Student: The target is the ATP-binding protein of an ABC transporter: MNVIETRGLGKCYGRTWALRECTLAIPAGHVVALVGPNGAGKSTLLNLAVGLADPTAGTVAVLGGRPAGSPAALDGIAFVAQETPLYPNMPAADMLHLTRNLNRRFDQQYAQARLGELGIPLERKAGKLSGGQRAQLALTLALARRPHLLVLDEPMAMLDPLARHDFMATVMTAVADEGISVVLSSHVLTELERVADYLVLVSHGQVQVAGKVDDLLAGHRVLTGPTADVDRYADRLNVVNARRGQAQAHLLVRTNTTTDAVPPGWQAQLVGLEELTLAYLREPDAAALPGPTRTDNGKPTEVTK

The starting design is a 79-residue minibinder: MEEVKKKLSDAFKKYEDVDLDDEENRRKAREEFEEIIKDVDEESRRELIYFLRLYLRRIKSDAENVFILIKALLKVLSA

Modelled complex:
Amino acid sequence: MNVIETRGLGKCYGRTWALRECTLAIPAGHVVALVGPNGAGKSTLLNLAVGLADPTAGTVAVLGGRPAGSPAALDGIAFVAQETPLYPNMPAADMLHLTRNLNRRFDQQYAQARLGELGIPLERKAGKLSGGQRAQLALTLALARRPHLLVLDEPMAMLDPLARHDFMATVMTAVADEGISVVLSSHVLTELERVADYLVLVSHGQVQVAGKVDDLLAGHRVLTGPTADVDRYADRLNVVNARRGQAQAHLLVRTNTTTDAVPPGWQAQLVGLEELTLAYLREPDAAALPGPTRTDNGKPTEVTK
Amino acid sequence: MEEVKKKLSDAFKKYEDVDLDDEENRRKAREEFEEIIKDVDEESRRELIYFLRLYLRRIKSDAENVFILIKALLKVLSA
């Protein structure tokens, strides 16, 4: 089952395409890092998936093919926006009751117990809470809905390091206890690197990289060798990015196996997720995407011309 | 139903800056919202609740009156 599936998805605001030609399938059961520079299209993609915006082109479906924004989709998705949408003068108790009344499903016992654990007084106005407390309140209300998919748009951007740690710990506890799927966006990959097992990289309004982290890392190597030899071997290698020093060059290459030929006098090294991501950001025309797949039997179909 | 959603959106904007601590203003708002939803049947109430949920996500956090009005409206719409 795919928790988010897009086909030729585009969103235009005025004359600017925030997203263009996005085709993506995110499987269930992952903690997905949605990464990319600010303005790359991350928030637009998430807003489309949670039904806060309508596509200009293409389609977006969630939770096994439900149209985004449909009643069935809205029941299964919880969304925490980058800025907490809490009414500043409203007590935490009223925010809890508002969320309960807006949603078919709401675990009030969980919400009240969680707020007690956090030390958030029910009478405290939302605007009097710390940034960390507001984030934990929003997350608690989202989790109390018992979603199948939790969508978090830059949820830690405004938090100090301790509040970030505590926020992520809460998310990961929910994953362990409930088995929910999570999509977290960030422009800082290191915030998500330890917990994410699926990567989606958005750059210039397009999905540039998508896949399981383990598969992406296994499919790439860093080759190090003499700068003078780069042009000789570049045509035989599937080079994503080349960094040339005076004597040594470093090539990020895509590889099908660990036995792909390494040029004489060169060394092959494994790549980390941050290094892989940076290499693709430096090369906007490069992509590492799953092959196109028809829904029948999973075999790819290609157009010849 | 799109007409009802449009009327609700217009009414939320109308009362956004009105002093709702004033009893007469609260009465006028309640009467207006009740008139807008009077013919919404039980099946359509759910669709309207989904609309209100999405509407709250789209408004600014400083729209205090809209939160108050939606809270009151949800008590009428929720069985």

How does it sit?

Tutor: Every structure and outcome here is a computed prediction of binding, not a measurement. The binder uses helices 3 and 4. Helix 3 reaches the target's Leu52, Pro71, Leu74 and Asp75, helix 4 reaches its Tyr87 and Asp94, and both touch its Leu98 and Leu102. Each chain has a Leu74, so ownership matters. Mutations always refer to the binder.

Student: What does Glu64Ser do? The helix 4 glutamate rests on the target's Tyr87 and hydrogen-bonds to its Asn89.

Tutor: It is a large predicted loss, with no reliable placement on the target. Serine may be too short to reach that loop.

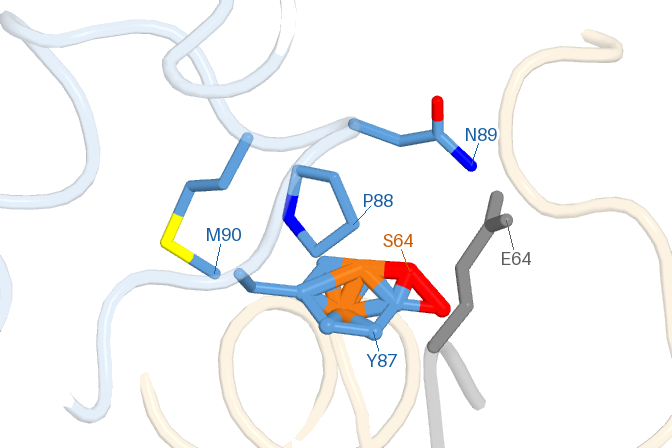
Glu64Ser beside target Tyr87, Pro88, Asn89 and Met90, with the old side chain gray, the new one orange and target residues blue. Here and below, any dashes link polar atoms that lie close in one sampled model; only those that persist from model to model count as bonds in the text.

Student: And Arg46Tyr + Lys71Ala? Arg46, in helix 3, lies against the target's like-charged Arg104, while Lys71, in helix 4, forms a salt bridge with its Asp94.

Tutor: The calculation strongly disfavors the pair, and the binding mode becomes uncertain. Alanine cannot reach as lysine does, but either mutation could be responsible.

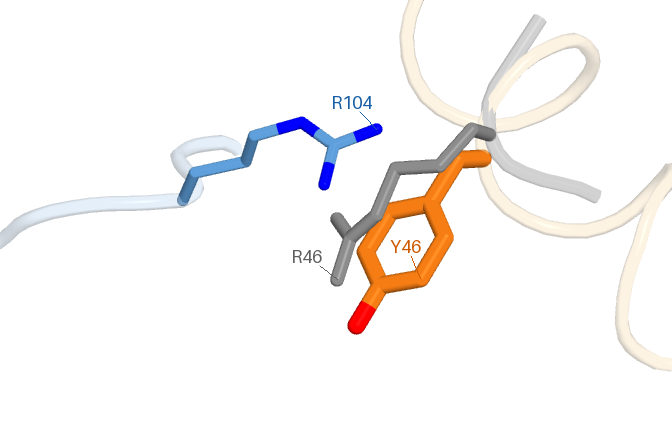
Arg46Tyr beside target Arg104.

Student: What about Leu74Lys? This helix 4 leucine packs against the target's Asn101 and Leu102.

Tutor: The predicted loss is large, and no convincing complex emerges. A charge probably sits poorly against the target's nonpolar Leu102.

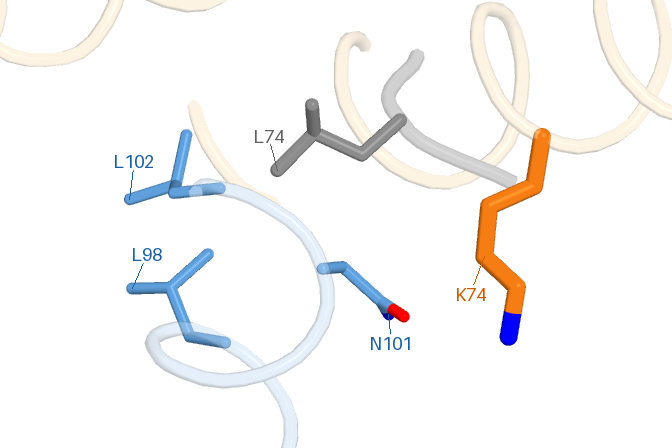
Leu74Lys laid onto the starting design's pose, near target Leu98, Asn101 and Leu102.

Student: Next is Arg46Asn + Leu56Met. Arg46 adjoins the target's Arg104, and Leu56, in helix 3, touches its Leu98.

Tutor: This design is heavily disfavored and finds no dependable pose. Removing a like charge sounds helpful, but any benefit may be outweighed by lost packing or methionine's flexibility.

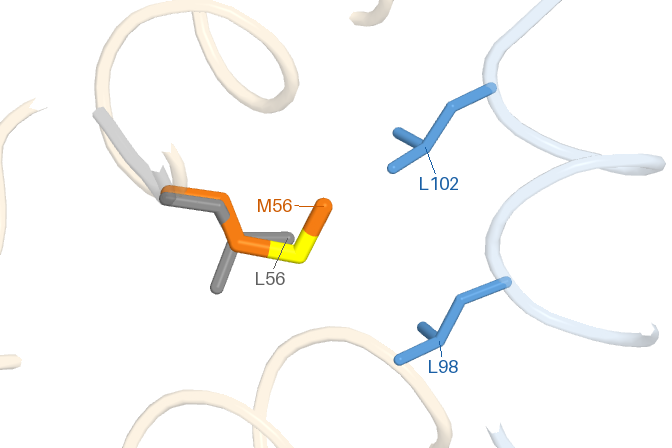
Leu56Met near target Leu98 and Leu102.

Student: How about Leu56Ile + Arg57Leu + Lys71Met? On the target, Leu56 touches Leu98, Arg57 lies on Leu52 and hydrogen-bonds to the Phe79 backbone, and Lys71 pairs with Asp94.

Tutor: That is a predicted gain, and it becomes the working design. Ile56 keeps the target's Leu98, Leu57 packs on its Leu52 and Phe79, and Met71 lies against its Asp94 and Leu98. Binder Glu64 loses its bond to target Asn89. Nonpolar packing seems to repay the lost polar contacts, though no single mutation can take the credit.

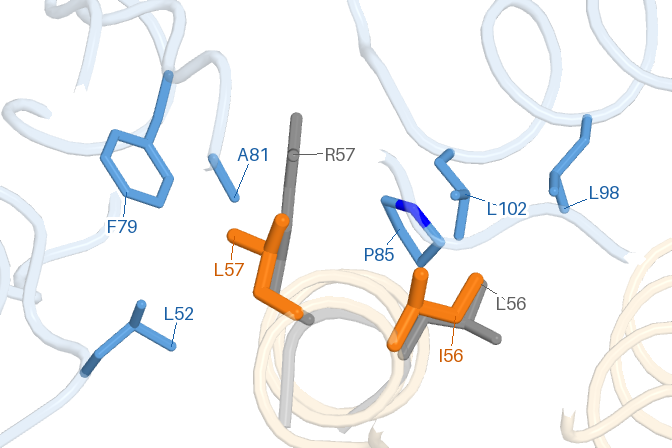
Arg57Leu and Leu56Ile among target Leu52, Phe79, Ala81, Pro85, Leu98 and Leu102.

Student: What happens with Lys75Asp? That helix 4 lysine has no consistent partner.

Tutor: The calculation disfavors it. The new aspartate only grazes the target's His97. Binder Arg53 gains a salt bridge to the target's own Asp75 but loses a backbone bond to its Ile77, and binder Ile56 reaches its Leu102. These shifts don't clearly explain the loss.

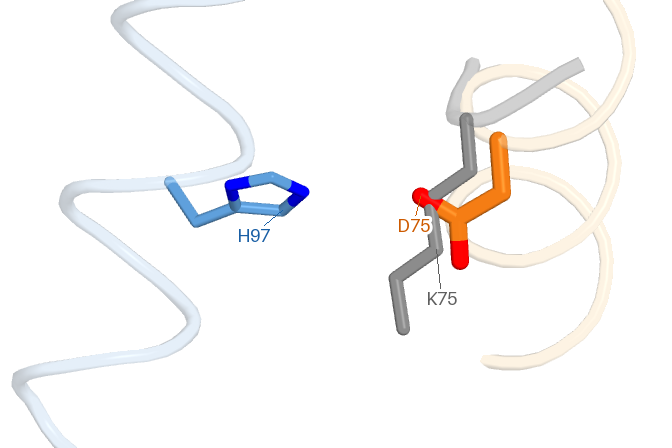
Lys75Asp near target His97.

Student: And Ser78Asn, where the helix 4 serine just brushes the target's Asn101?

Tutor: It is favored and joins the working design. Asn78 hydrogen-bonds to the backbone of target Asn101, so the longer amide probably spans a gap that serine cannot.

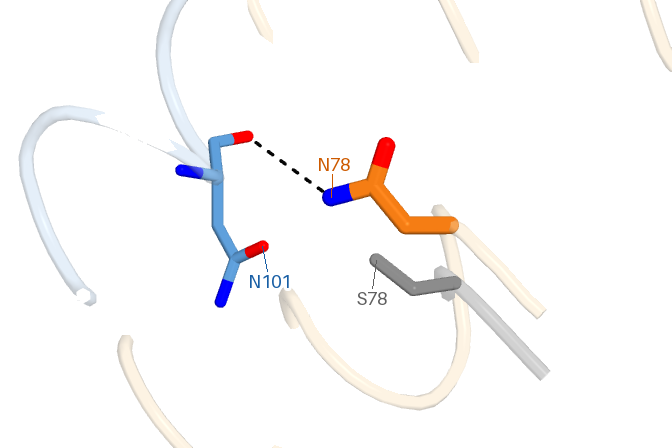
Ser78Asn beside target Asn101.

Student: What of Ile70Val + Lys75Asp? Ile70, in helix 4, lightly touches the target's Leu98, and Lys75 still lacks a partner.

Tutor: Together they give a large predicted loss. Both new residues make only glancing contact, Val70 with target Leu98 and the aspartate with target His97. Binder Arg53 again pairs with target Asp75, and binder Met71 gains target His97. The contacts leave the size of the loss unexplained.

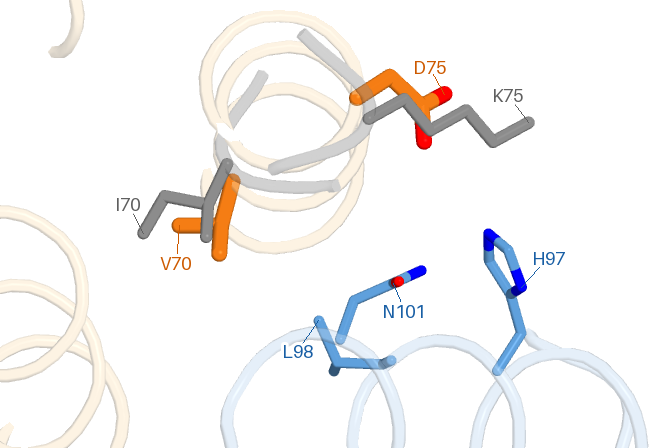
Ile70Val and Lys75Asp near target His97, Leu98 and Asn101.

Student: Then Arg53Lys + Lys75Asp? Lys75 is unengaged. Arg53, in helix 3, bonds to the target's Asn103 and its Leu74 and Ile77 backbones, packs on its Leu74 and Leu102, and sits near its Arg145.

Tutor: This pair is a predicted gain, and both mutations are carried forward. Lys53 keeps the target's Leu74 backbone, Asn103 and Leu102. The binder's Asp75 now hydrogen-bonds to target His97 and Asn101, while its Ile56 gains Leu102 and its Phe67 leaves Met90. Perhaps the slimmer lysine lets helix 4 settle where the aspartate can bond. Arg53Lys is not tested alone, but the aspartate's value appears to depend on context.

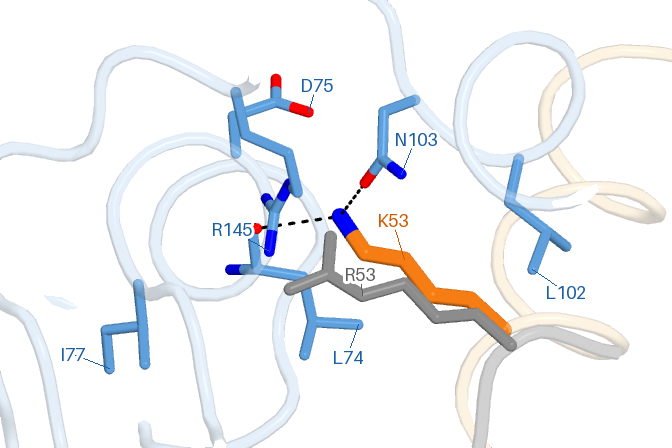
Arg53Lys among target Leu74, Asp75, Ile77, Leu102, Asn103 and Arg145.

Student: How does Ile49Leu + Phe67Tyr + Asp75His fare? On the target, Ile49 of helix 3 touches Leu102, Phe67 of helix 4 covers Pro85, Leu86 and Tyr87, and the binder's Asp75 bonds to His97 and Asn101.

Tutor: It is strongly disfavored. Leu49 only skims the target's Asn101 and Leu102. Tyr67 keeps its Tyr87 but shifts toward its Met90 and bonds to its Asp94. His75 has no lasting contact, and binder Asn78 loses its backbone bond. One new hydrogen bond probably cannot repay so much disruption.

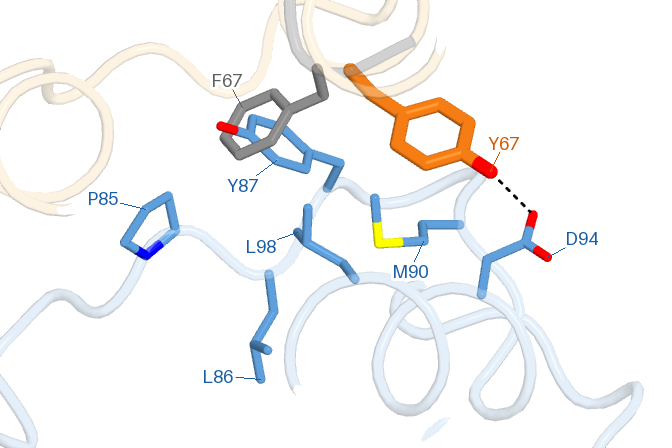
Phe67Tyr among target Pro85, Leu86, Tyr87, Met90, Asp94 and Leu98.

Student: What about Tyr50Thr + Arg58His + Leu74Phe? In helix 3, Tyr50 covers the target's Pro71, Leu74 and Asp75, bonding to the last, and Arg58 packs on its Leu52 and bonds to that backbone. Binder Leu74 meets target Asn101 and Leu102.

Tutor: A large predicted loss follows. His58 and Phe74 keep their predecessors' partners, but Thr50 retains only target Pro71, and binder Lys53 trades its hydrogen bonds for one to the target's Leu102 backbone. Losing the broad ring is a plausible cause, though it is not isolated.

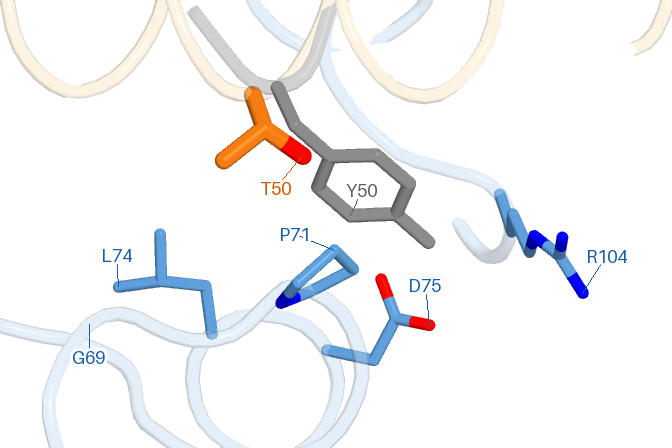
Tyr50Thr near target Gly69, Pro71, Leu74, Asp75 and Arg104.

Student: And Tyr50Met + Lys53Ser + Ile68Leu? Tyr50 bonds to the target's Asp75 and covers its Pro71 and Leu74. Lys53 bonds to its Leu74 backbone and Asn103, and Ile68, in helix 4, brushes its Tyr87.

Tutor: The calculation heavily disfavors these too. Met50 still packs on target Pro71 and Leu74, Ser53 touches only target Leu102, and Leu68 makes no steady contact. The hydrogen bonds from positions 50 and 53 vanish, suggesting that packing alone is insufficient here.

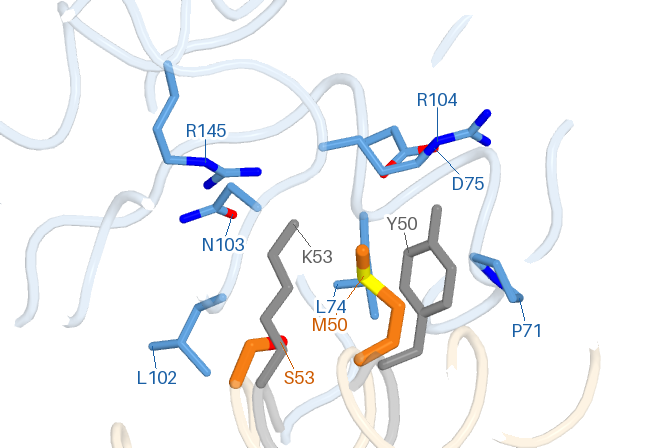
Tyr50Met and Lys53Ser near target Pro71, Leu74, Asp75, Leu102, Asn103, Arg104 and Arg145.

Student: What does Leu74Val + Asp75Glu do? The leucine rests on the target's Asn101 and Leu102, and the aspartate bonds to its His97 and Asn101.

Tutor: It gives a predicted loss. Val74 keeps both partners, but Glu75 bonds only to target His97, and binder Phe67 slips off target Leu86. Even with the chemistry conserved, side-chain length seems to matter.

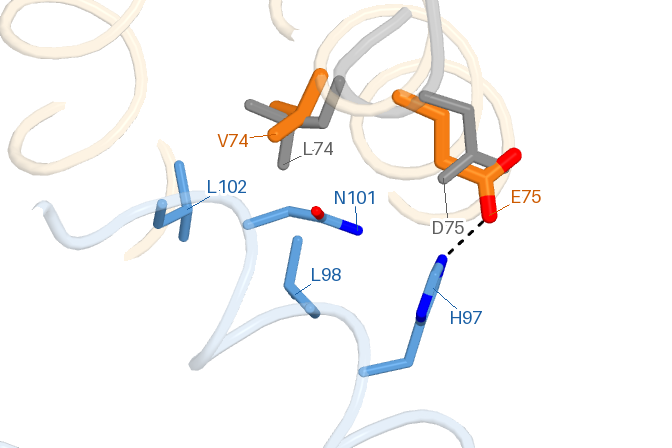
Leu74Val and Asp75Glu near target His97, Leu98, Asn101 and Leu102.

Student: And Leu74His alone, at that same contact with target Asn101 and Leu102?

Tutor: It is sharply disfavored, with no trustworthy pose. Together with the lysine result, this suggests that the site tolerates polar side chains poorly.

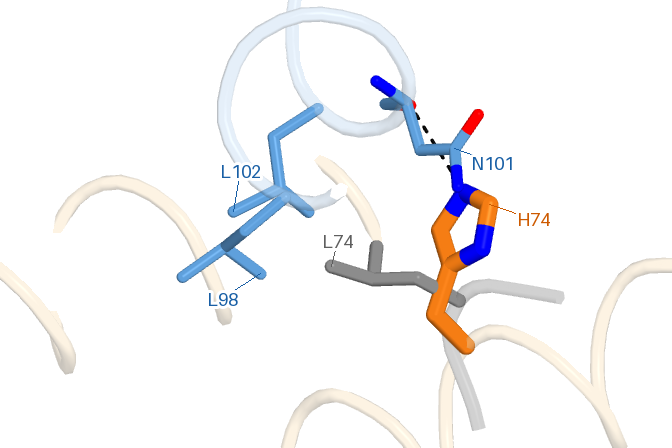
Leu74His near target Leu98, Asn101 and Leu102.

Student: How about Arg46Asp + Ile56Leu? Arg46 sits near the target's Arg104, and Ile56 packs on its Leu98 and Leu102.

Tutor: The predicted loss is large. Asp46 does form a salt bridge with target Arg104, and binder Arg58 and Glu64 gain polar contacts. But Leu56 loses target Leu102, binder Leu54 leaves target Leu74, Arg58 drops its backbone bond, and binder Phe67 leaves target Pro85. The charge pairs may come at the expense of close packing.

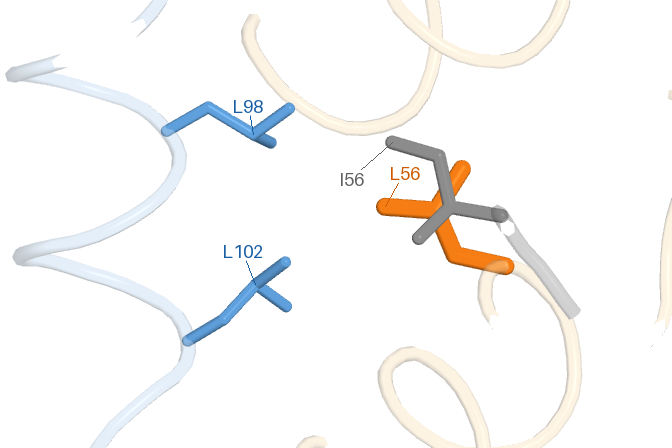
Ile56Leu near target Leu98 and Leu102.

Student: What about Glu64Asn? The glutamate now just packs on the target's Tyr87.

Tutor: That is strongly disfavored. Asn64 scarcely reaches target Tyr87 and Asn89, and binder Phe67 loses target Leu86. Like serine, asparagine is shorter and uncharged, so reach or charge could be what counts.

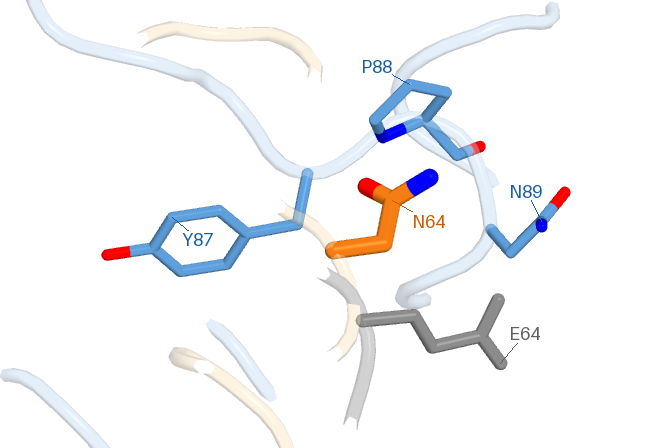
Glu64Asn beside target Tyr87, Pro88 and Asn89.

Student: And Leu57Met + Ile70Val? Leu57 lies on the target's Leu52, and Ile70 grazes its Leu98.

Tutor: The prediction is essentially unchanged, so the working design stays. Met57 touches target Leu52 and Phe79, and Val70 still grazes its Leu98. Binder Phe67 gains that leucine, while binder Ile56 loses it and target Leu102. These changes may cancel.

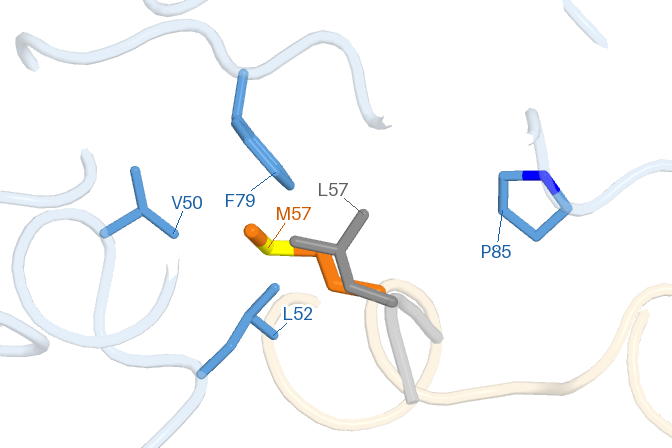
Leu57Met near target Val50, Leu52, Phe79 and Pro85.

Student: Which design is best overall?

Tutor: The one carrying Arg53Lys + Leu56Ile + Arg57Leu + Lys71Met + Lys75Asp + Ser78Asn. It has a confidently modelled interface and a large predicted gain over the start: MEEVKKKLSDAFKKYEDVDLDDEENRRKAREEFEEIIKDVDEESRRELIYFLKLYILRIKSDAENVFILIMALLDVLNA

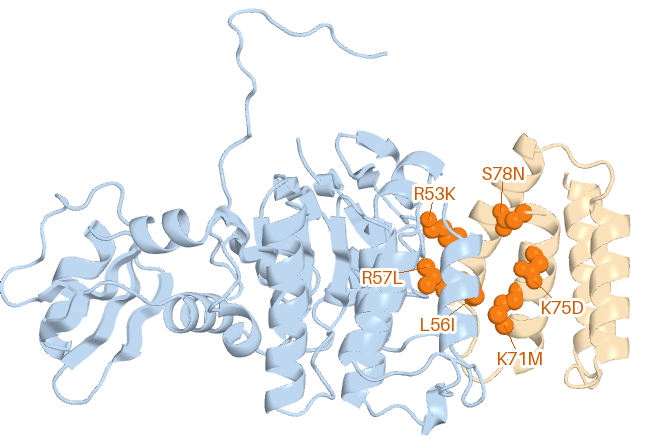
The final complex, with the target pale blue, the binder pale orange and the side chains that differ from the start as orange spheres.

Student: So what does this target want from a binder?

Tutor: The predictions favor nonpolar packing edged with hydrogen bonds. The binder's Ile49, Ile56, Met71 and Leu74 cover the target's Leu98 and Leu102, leucine or methionine at 57 meets its Leu52, and Phe67 with Glu64 holds its loop around Tyr87. Binder Tyr50 and Lys53 supply both packing and hydrogen bonds around target Leu74 and Asn103. Binder Asn78 bonds to target Asn101, and so does binder Asp75, which is favored only alongside Lys53.

The predictions argue against polar residues at binder position 74 and short, neutral ones at 64. Designs that replace Tyr50, Phe67 or Arg46 are also disfavored, though always with other mutations present. Avoid trading snug packing for a salt bridge, which does not by itself guarantee a predicted gain.